Engineer: The target is a MaoC-like domain-containing protein: MSKRTFIGDCYSKTIILSKQDIEAGAKALGDTNPIHFDSDAAIKAGYPGIIASGAHTSGLCGGVLTQKFQDSGTFMGLDCSYRFHKAVAADDALTISWKTKRLEPKKSLQGYIAVFSGKMTNSQGELLISARMKVLLRDD

The starting binder is a nanobody, numbered sequentially along its chain: EVQLVESGGGLVQPGRSLTLSCAASGFTVSDYMTGWYRQAPGKQRELVAAIVDDRAYYADSVKGRFTISRDNAKNSIYLQMNSLRPEDTALYYCAAEDNKTLIHYWGQGTQVTVSS

Predicted starting complex, target first:
């Protein structure tokens, strides 16, 4: 079996979500909360403008790991968790980063159980989301 | 080997202009997210301006005063800084992010000091 990651290995991707991206993401996920669509509703809720759905932004975090591993063999999500610390605003630069924290050989699964620690930060370095993902890595 | 070399920093008076340059080697700037970060003493590093998927991003604090640009023929990134303020004083870093490997690269930084 070839090693696809190592403890301490790091990955990052920077994205920008437009207001249109935020609306489309919330709609696609069935999150109809007005704070994702209506600036007045978001302002009344205490935000400076519309904010992204938590389901949308957590999915974006996980997608970075898929992008990293999709071409090198089996990458199968087993468990994920997200903690939301601050709202994700439109038109800000967002950096998603992951670090490999654990690797456990699993001979019965012909691979490794890997655990990643993740986060999304804004352009000012503020923590927006913290994340954990557990996956099966297998050479096909 | 990926390298980013910044230049153009210095001491300037408030209200003046300065152009930062970043010469890139080992990659093609149009294939990467590229940007400028800054870090003032005692503060976290912040993204000031970036080109992400051919779109320009600017922090609110510099919008309308700073312009990021890219010269593909010279494989370089620039930050035009107009109407400089003392709060723009910081160490400025050029950065690039590989779209495939997701590795983030940094220059060594160039100091910009704005004081009367």
């Amino acid at each position: 079996m070839s090693k696809r990651t190592f403890i301490g290995d790091c990955y990052s991707k920077t994205i920008i979500l437009s207001k249109q991206d935020i609306e489309a993401g919330a709609k696609a996920l069935g999150d109809t909360n007005p704070i994702h669509f209506d600036s007045d509703a978001a302002i009344k809720a205490g935000y400076p403008g519309i904010i992204a759905s938590g389901a949308h932004t957590s999915g974006l975090c996980g997608g970075v790991l898929t992008q990293k591993f999709q071409d090198s063999g089996t990458f199968m999500g087993l468990d994920c968790s997200y903690r939301f610390h601050k709202a994700v605003a439109a038109d800000d630069a967002l950096t998603i980063s992951w670090k490999t924290k654990r690797l456990e050989p699993k001979k019965s699964l012909q691979g490794y159980i890997a655990v990643f620690s993740g986060k999304m930060t804004n352009s000012q370095g503020e923590l927006l989301i913290s994340a954990r993902m557990k996956v099966l890595l297998r050479d096909d | 080997e990926v390298q980013l070399v910044e230049s153009g920093g210095g001491l300037v008076q408030p209200g003046r202009s300065l152009t930062l340059s970043c010469a890139a080697s080992g990659f093609t700037v149009s294939d990467y997210m590229t940007g400028w970060y800054r870090q003032a003493p005692g503060k976290q590093r912040e993204l000031v301006a970036a080109i992400v998927d051919d779109r320009a991003y600017y922090a609110d604090s510099v919008k309308g005063r700073f312009t990021i640009s890219r010269d593909n023929a010279k494989n370089s990134i620039y930050l035009q800084m107009n109407s400089l303020r003392p709060e723009d004083t910081a160490l400025y870093y050029c950065a690039a992010e590989d779209n495939k490997t997701l590795i983030h690269y940094w220059g060594q930084g160039t100091q910009v000091t704005v004081s009367s």

Analyst: All structures and binding outcomes here are computed rather than measured.

Engineer: Is Leu102Asn, in the binder's CDR3, deleterious to binding?

Analyst: Yes, it is predicted to be highly deleterious. Leu102 rests against target Tyr11, Lys13, Val64 and Lys68, and its backbone hydrogen-bonds to that of target Ser12. With asparagine, no reliable complex emerges, probably because a polar amide suits these largely nonpolar contacts poorly. The starting design remains the current lead.

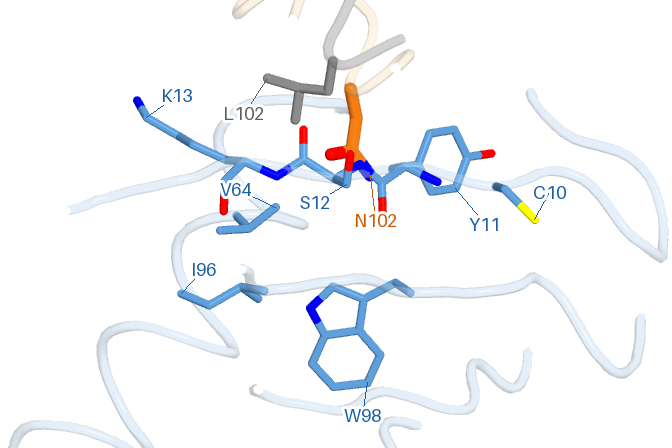
Leu102Asn overlaid on the earlier pose, with the old side chain gray, the new one orange and target residues, including Tyr11 and Val64, blue. Dashes in these pictures mark polar contacts in a single prediction; only those that persist from model to model count as bonds in the text.

Engineer: Does Glu97Lys+Thr101Glu, in CDR3, undermine what the current lead does well?

Analyst: Yes, it severely undermines predicted binding. Glu97 lies along target Ser12 to Thr14 and hydrogen-bonds to Thr14, while Thr101's backbone bonds to target Lys68. The variant cannot be placed with confidence. Lysine cannot accept hydrogen bonds as glutamate does, but either edit could be responsible.

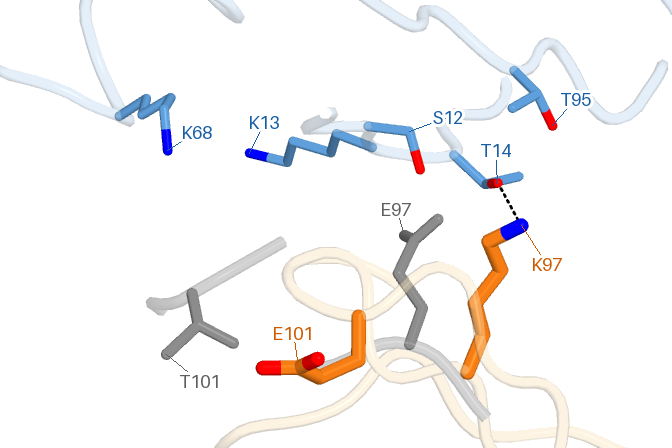
Glu97Lys+Thr101Glu with target Ser12, Lys13, Thr14 and Lys68.

Engineer: Is Tyr57Lys, in CDR2, expected to increase affinity?

Analyst: No, a large decrease is expected. Tyr57 covers target Ile16, Asp92, Ala93 and Ser123, hydrogen-bonding to Asp92 and Ser123. Lysine could in principle pair with the aspartate, yet no convincing complex forms, suggesting that charge cannot replace the ring and hydroxyl.

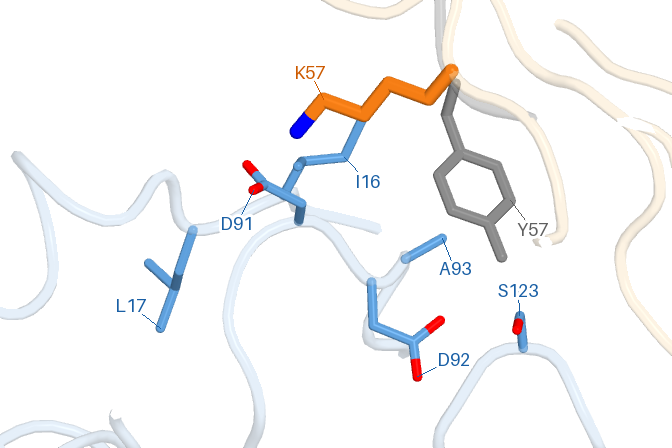
Tyr57Lys on the earlier pose, with target Ile16, Asp92, Ala93 and Ser123.

Engineer: Is the Leu102His variant worth pursuing?

Analyst: No, it is predicted to bind far worse. Leucine's fit against target Tyr11 and Val64 gives way to an uncertain binding mode. Histidine's flat, polar ring probably makes a poor substitute for an aliphatic chain.

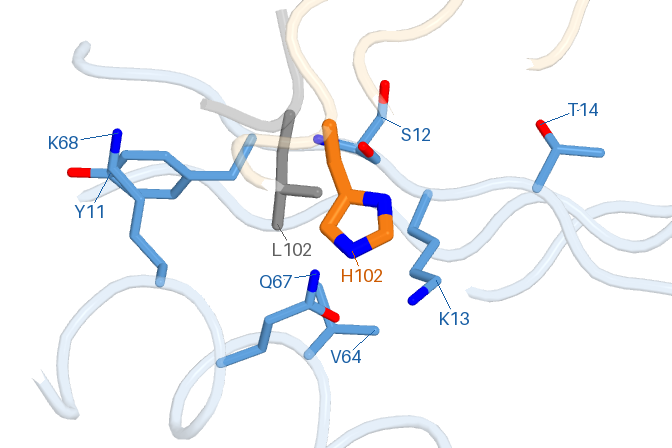
Leu102His on the earlier pose, with target Tyr11, Val64 and Lys68.

Engineer: Explain what His104Arg, in CDR3, does to binding.

Analyst: It greatly enhances predicted binding, and this design becomes the current lead. Histidine only grazes target Ser12, whereas arginine hydrogen-bonds to target Thr14 and Thr95. Its length likely brings its donor groups within reach of them. Elsewhere, binder Glu46 gains contact with target Gln124, and binder Tyr57 loses contact with target Ile16.

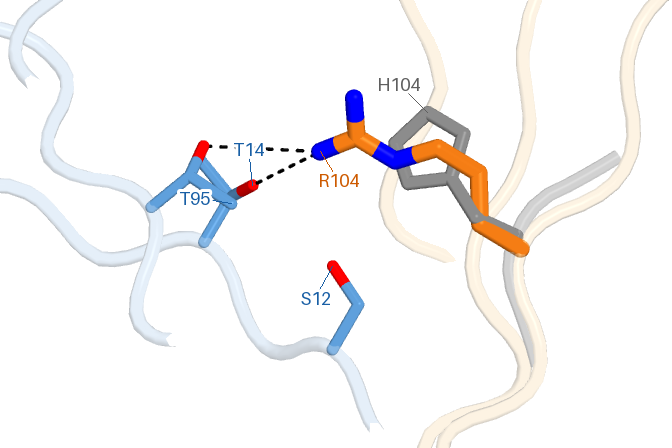
His104Arg with target Ser12, Thr14 and Thr95.

Engineer: Is Tyr57Leu+Arg104Val deleterious?

Analyst: Yes, strongly so in the predictions. Neither new side chain can make hydrogen bonds, as Tyr57 does with target Asp92 and Ser123, and Arg104 with target Thr14 and Thr95. The variant has no dependable pose, and the edits' effects cannot be separated.

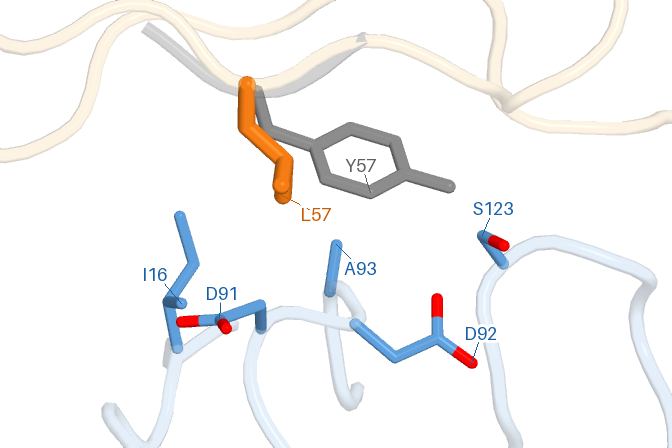
Tyr57Leu on the earlier pose, with target Asp92, Ala93 and Ser123.

Engineer: Does Arg104Asn undermine the current lead?

Analyst: Yes, modelled binding falls sharply. Arginine's bonds to target Thr14 and Thr95 give way to an unresolved interface. Asparagine can also donate hydrogen bonds, but is probably too short to span the gap.

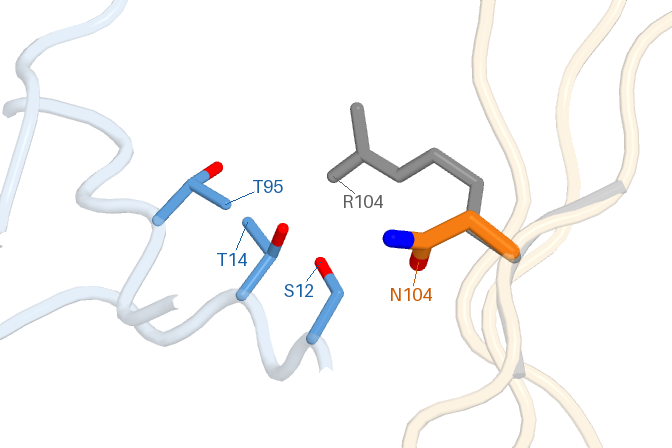
Arg104Asn on the earlier pose, with target Ser12, Thr14 and Thr95.

Engineer: Is Tyr32Arg, in CDR1, expected to increase affinity?

Analyst: Yes, an increase is expected, and the edit joins His104Arg in the current lead. Tyrosine makes no consistent target contact, while arginine lies against target Lys13. Both are positive, so the packing may outweigh the repulsion. Binder Glu46 also loses contact with target Gln124, and binder Tyr57 its hydrogen bond to target Asp92, so the contacts explain the gain only partly.

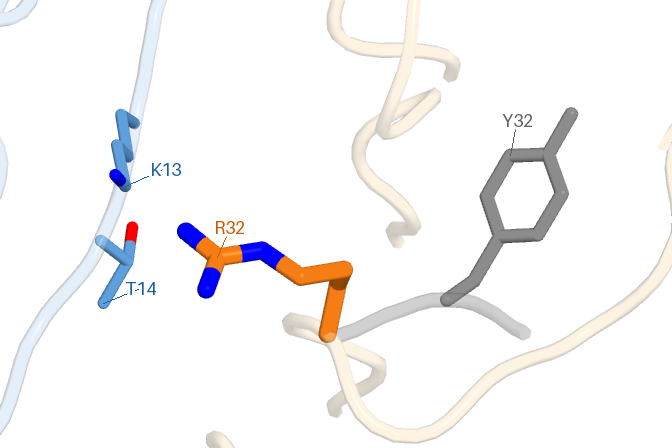
Tyr32Arg with target Lys13 and Thr14.

Engineer: Is Arg55Gln, in CDR2, worth pursuing?

Analyst: No, its computed binding is far worse. In the current lead, Arg55 leans on target Ile16, hydrogen-bonds to its backbone and forms a salt bridge with target Asp21. Glutamine is shorter and uncharged, which may be why the variant finds no clear placement.

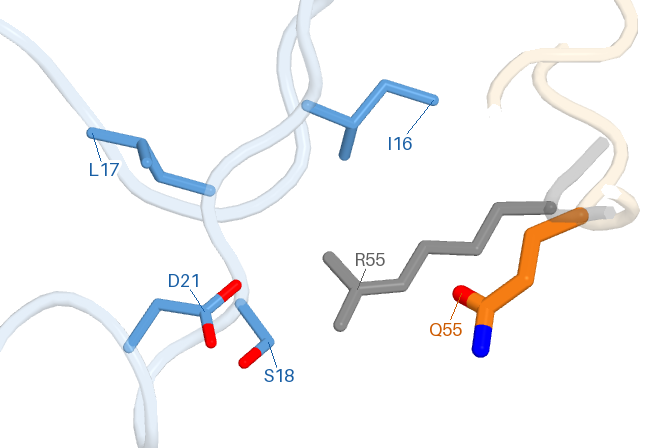
Arg55Gln on the earlier pose, with target Ile16 and Asp21.

Engineer: Explain what Thr101Tyr does to binding.

Analyst: It greatly impairs predicted binding. Thr101's backbone hydrogen-bonds to target Lys68, which tyrosine merely brushes, and binder Leu102 loses its packing against target Tyr11. The bulky ring may shift this stretch of CDR3.

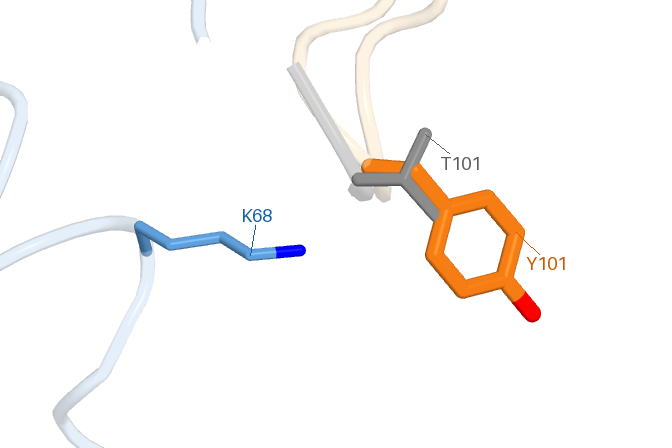
Thr101Tyr with target Lys68.

Engineer: Is Val52Gln+Arg55Trp, in CDR2, deleterious?

Analyst: Yes, a large loss is predicted. Val52 sits against target Thr14, Ile15 and Ile16. Glutamine brings polarity to that mostly hydrophobic patch, and tryptophan cannot keep Arg55's salt bridge to target Asp21. No credible complex results, and either change could contribute.

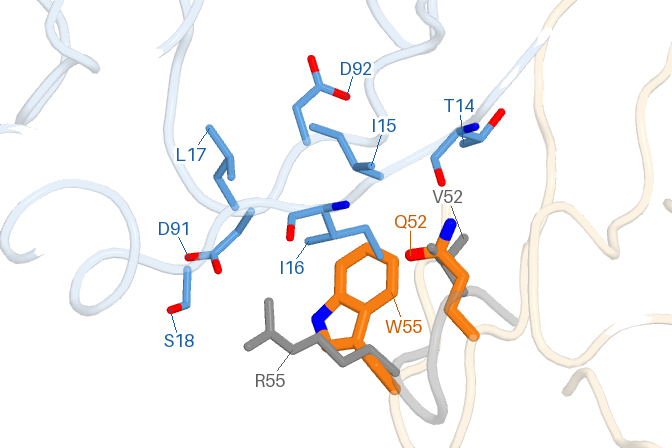
Val52Gln+Arg55Trp on the earlier pose, with target Thr14, Ile15 and Ile16.

Engineer: Does Arg32Lys+Asn99Tyr undermine the current lead?

Analyst: Yes, it weakens predicted binding. Lys32 does not maintain arginine's contact with target Lys13, while Tyr99, in CDR3, keeps the backbone hydrogen bond that asparagine makes to target Gln67. The visible loss is at position 32, but a cost from the tyrosine cannot be excluded.

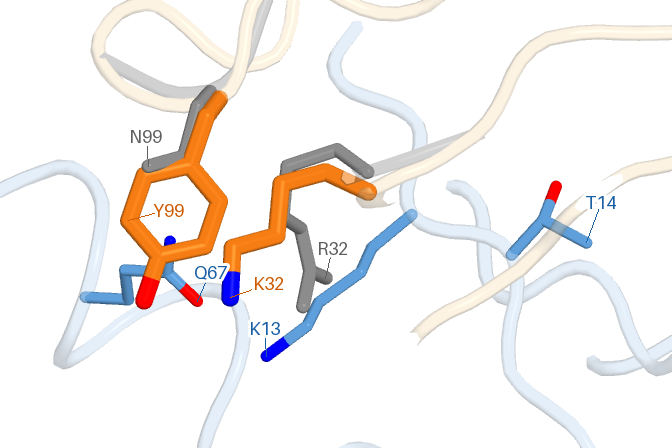
Arg32Lys+Asn99Tyr with target Lys13, Thr14 and Gln67.

Engineer: Should Val52Tyr increase affinity?

Analyst: No, a steep decrease is expected. Valine fits against target Thr14 to Ile16, whereas the tyrosine variant has no settled pose. There is probably too little room for an aromatic ring.

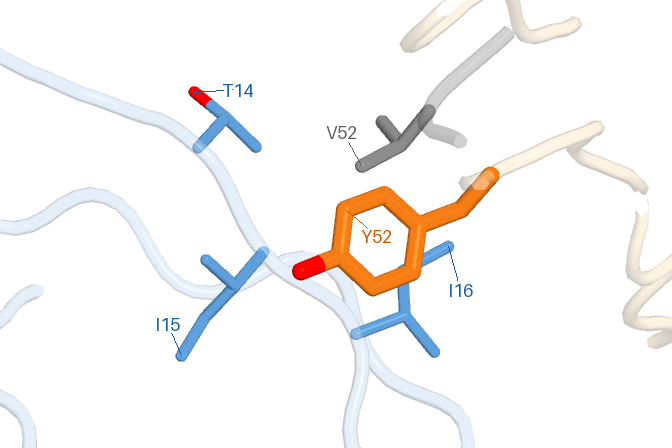
Val52Tyr with target Thr14, Ile15 and Ile16.

Engineer: Is the Arg55Asn design worth pursuing?

Analyst: No, it is modelled to bind much worse. Like glutamine, asparagine leaves the complex ill-defined. A short, neutral amide presumably cannot link target Ile16 and Asp21 as arginine does.

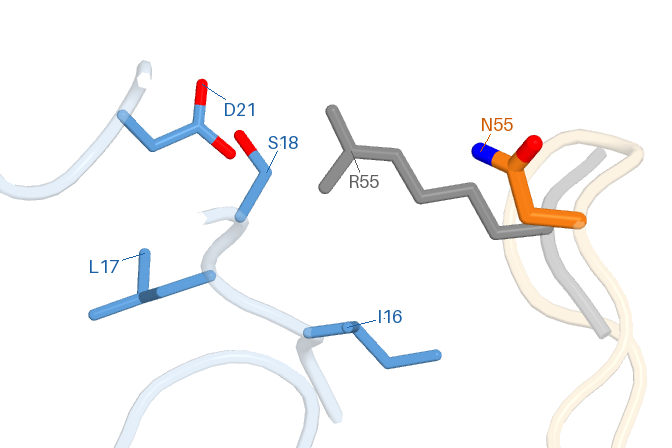
Arg55Asn on the earlier pose, with target Ile16 and Asp21.

Engineer: What does Arg55Lys do to binding?

Analyst: It severely impairs predicted binding. Lysine keeps the charge but holds no lasting contact with target Ile16, Asp21 or any other target residue. Arginine's reach and broad guanidinium group seem to matter beyond charge alone.

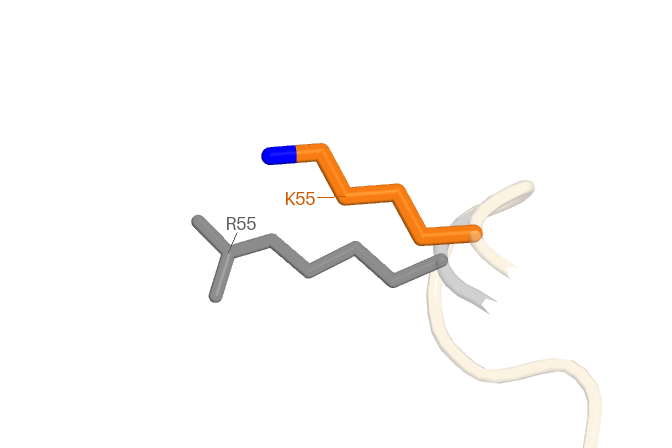
Arg55Lys, with the old binder laid onto the new pose.

Engineer: Is Leu102Val deleterious?

Analyst: Yes, the predicted loss is large. Valine keeps the current lead's contacts with target Tyr11, Gln67 and Lys68 and the backbone bond to target Ser12, and adds contact with target Val64. However, hydrogen bonds from binder Glu97 to target Ser12 and from binder Thr101 to target Lys68 disappear. The shorter, beta-branched side chain may fit only by displacing its neighbours.

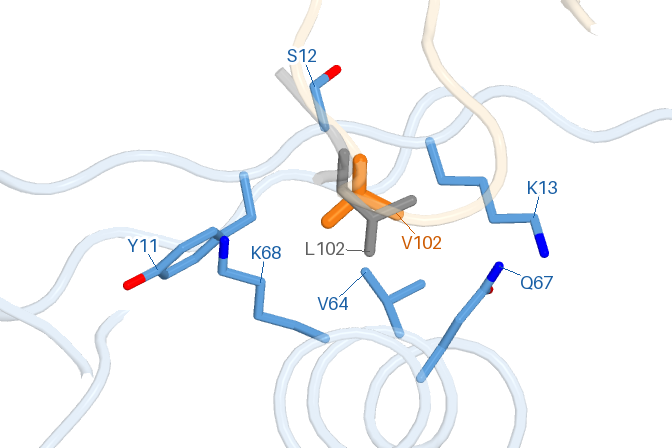
Leu102Val with target Tyr11, Ser12, Val64, Gln67 and Lys68.

Engineer: Does Glu97Asp undermine the current lead?

Analyst: Yes, computed binding is far weaker. Glu97 packs along target Lys13 and Thr14 and hydrogen-bonds to Ser12 and Thr14, including the latter's backbone. Aspartate yields no trustworthy pose. It has the same charge but is one carbon shorter, so reach appears critical.

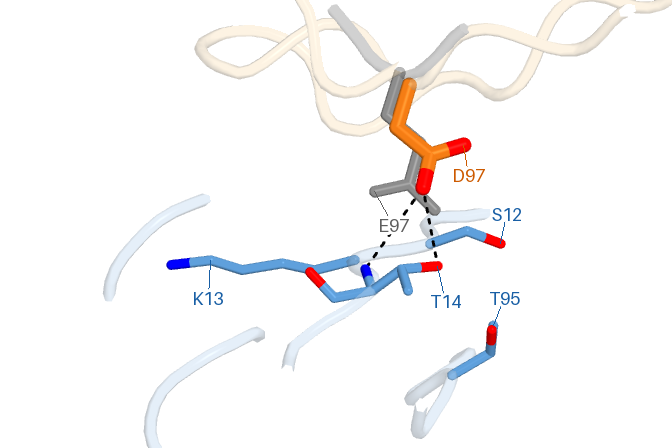
Glu97Asp with target Ser12, Lys13 and Thr14.

Engineer: Is Thr34Val+Ala56Ile, in CDR1 and CDR2, expected to increase affinity?

Analyst: Yes, an increase is expected, and both edits enter the current lead. Neither original residue contacts the target consistently, nor does Val34, and Ile56 only skims target Ile16. The contacts do not explain the gain. More hydrophobic side chains might steady the loops, but neither edit can be credited alone.

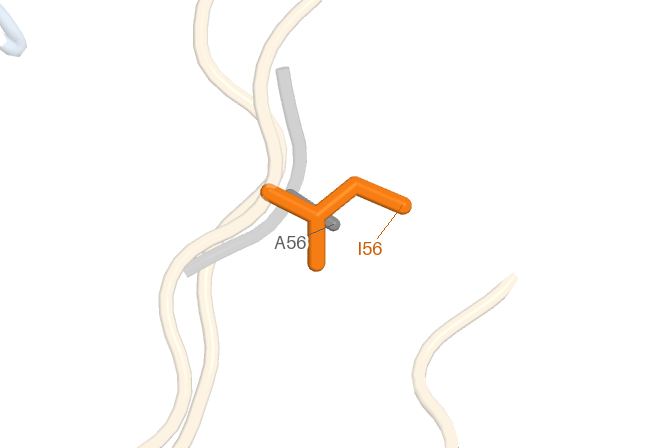
Close-up of Ala56Ile.

Engineer: Which design is best overall?

Analyst: The one carrying Tyr32Arg+Thr34Val+Ala56Ile+His104Arg, which has a confidently modelled interface and is predicted to bind far better than the start: EVQLVESGGGLVQPGRSLTLSCAASGFTVSDRMVGWYRQAPGKQRELVAAIVDDRIYYADSVKGRFTISRDNAKNSIYLQMNSLRPEDTALYYCAAEDNKTLIRYWGQGTQVTVSS

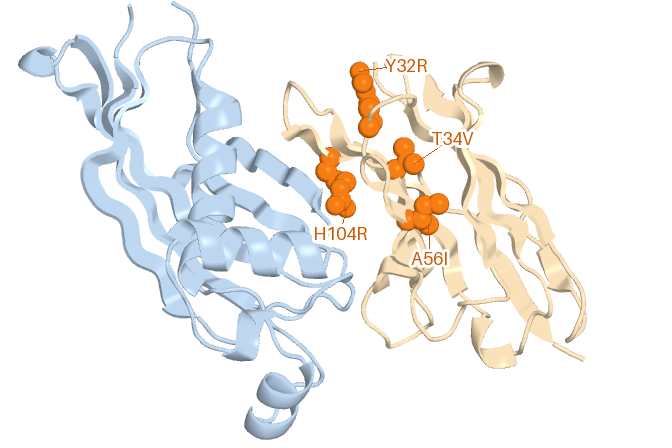
The whole final complex, with the target pale blue, the binder pale orange and side chains that differ from the start as orange spheres.

Engineer: What does this target want from a binder?

Analyst: The predictions favor a binder that follows the target from Tyr11 to Ile16 with closely fitted hydrophobic residues and long polar ones. On the binder, that means leucine at 102 and a compact valine at 52 for packing, glutamate at 97 for target Ser12 and Thr14, arginine at 104 for target Thr14, and arginine at 55 for target Ile16 and Asp21.

Around these, they favor the ring and hydroxyl of binder Tyr57 near target Asp92 and Ser123, arginine at 32, and Val34 together with Ile56. Binder Met33 rests on target Thr14, and the backbones of binder Leu47, Asn99 and Thr101 bond to target Ser123, Gln67 and Lys68, respectively.

They disfavor polar residues at binder position 102, bulky tyrosine at 52 or 101, and shorter side chains at 55, 97 or 104. Even Arg55Lys, Glu97Asp and Leu102Val carry large predicted losses, so length and shape appear to matter as well as chemical class.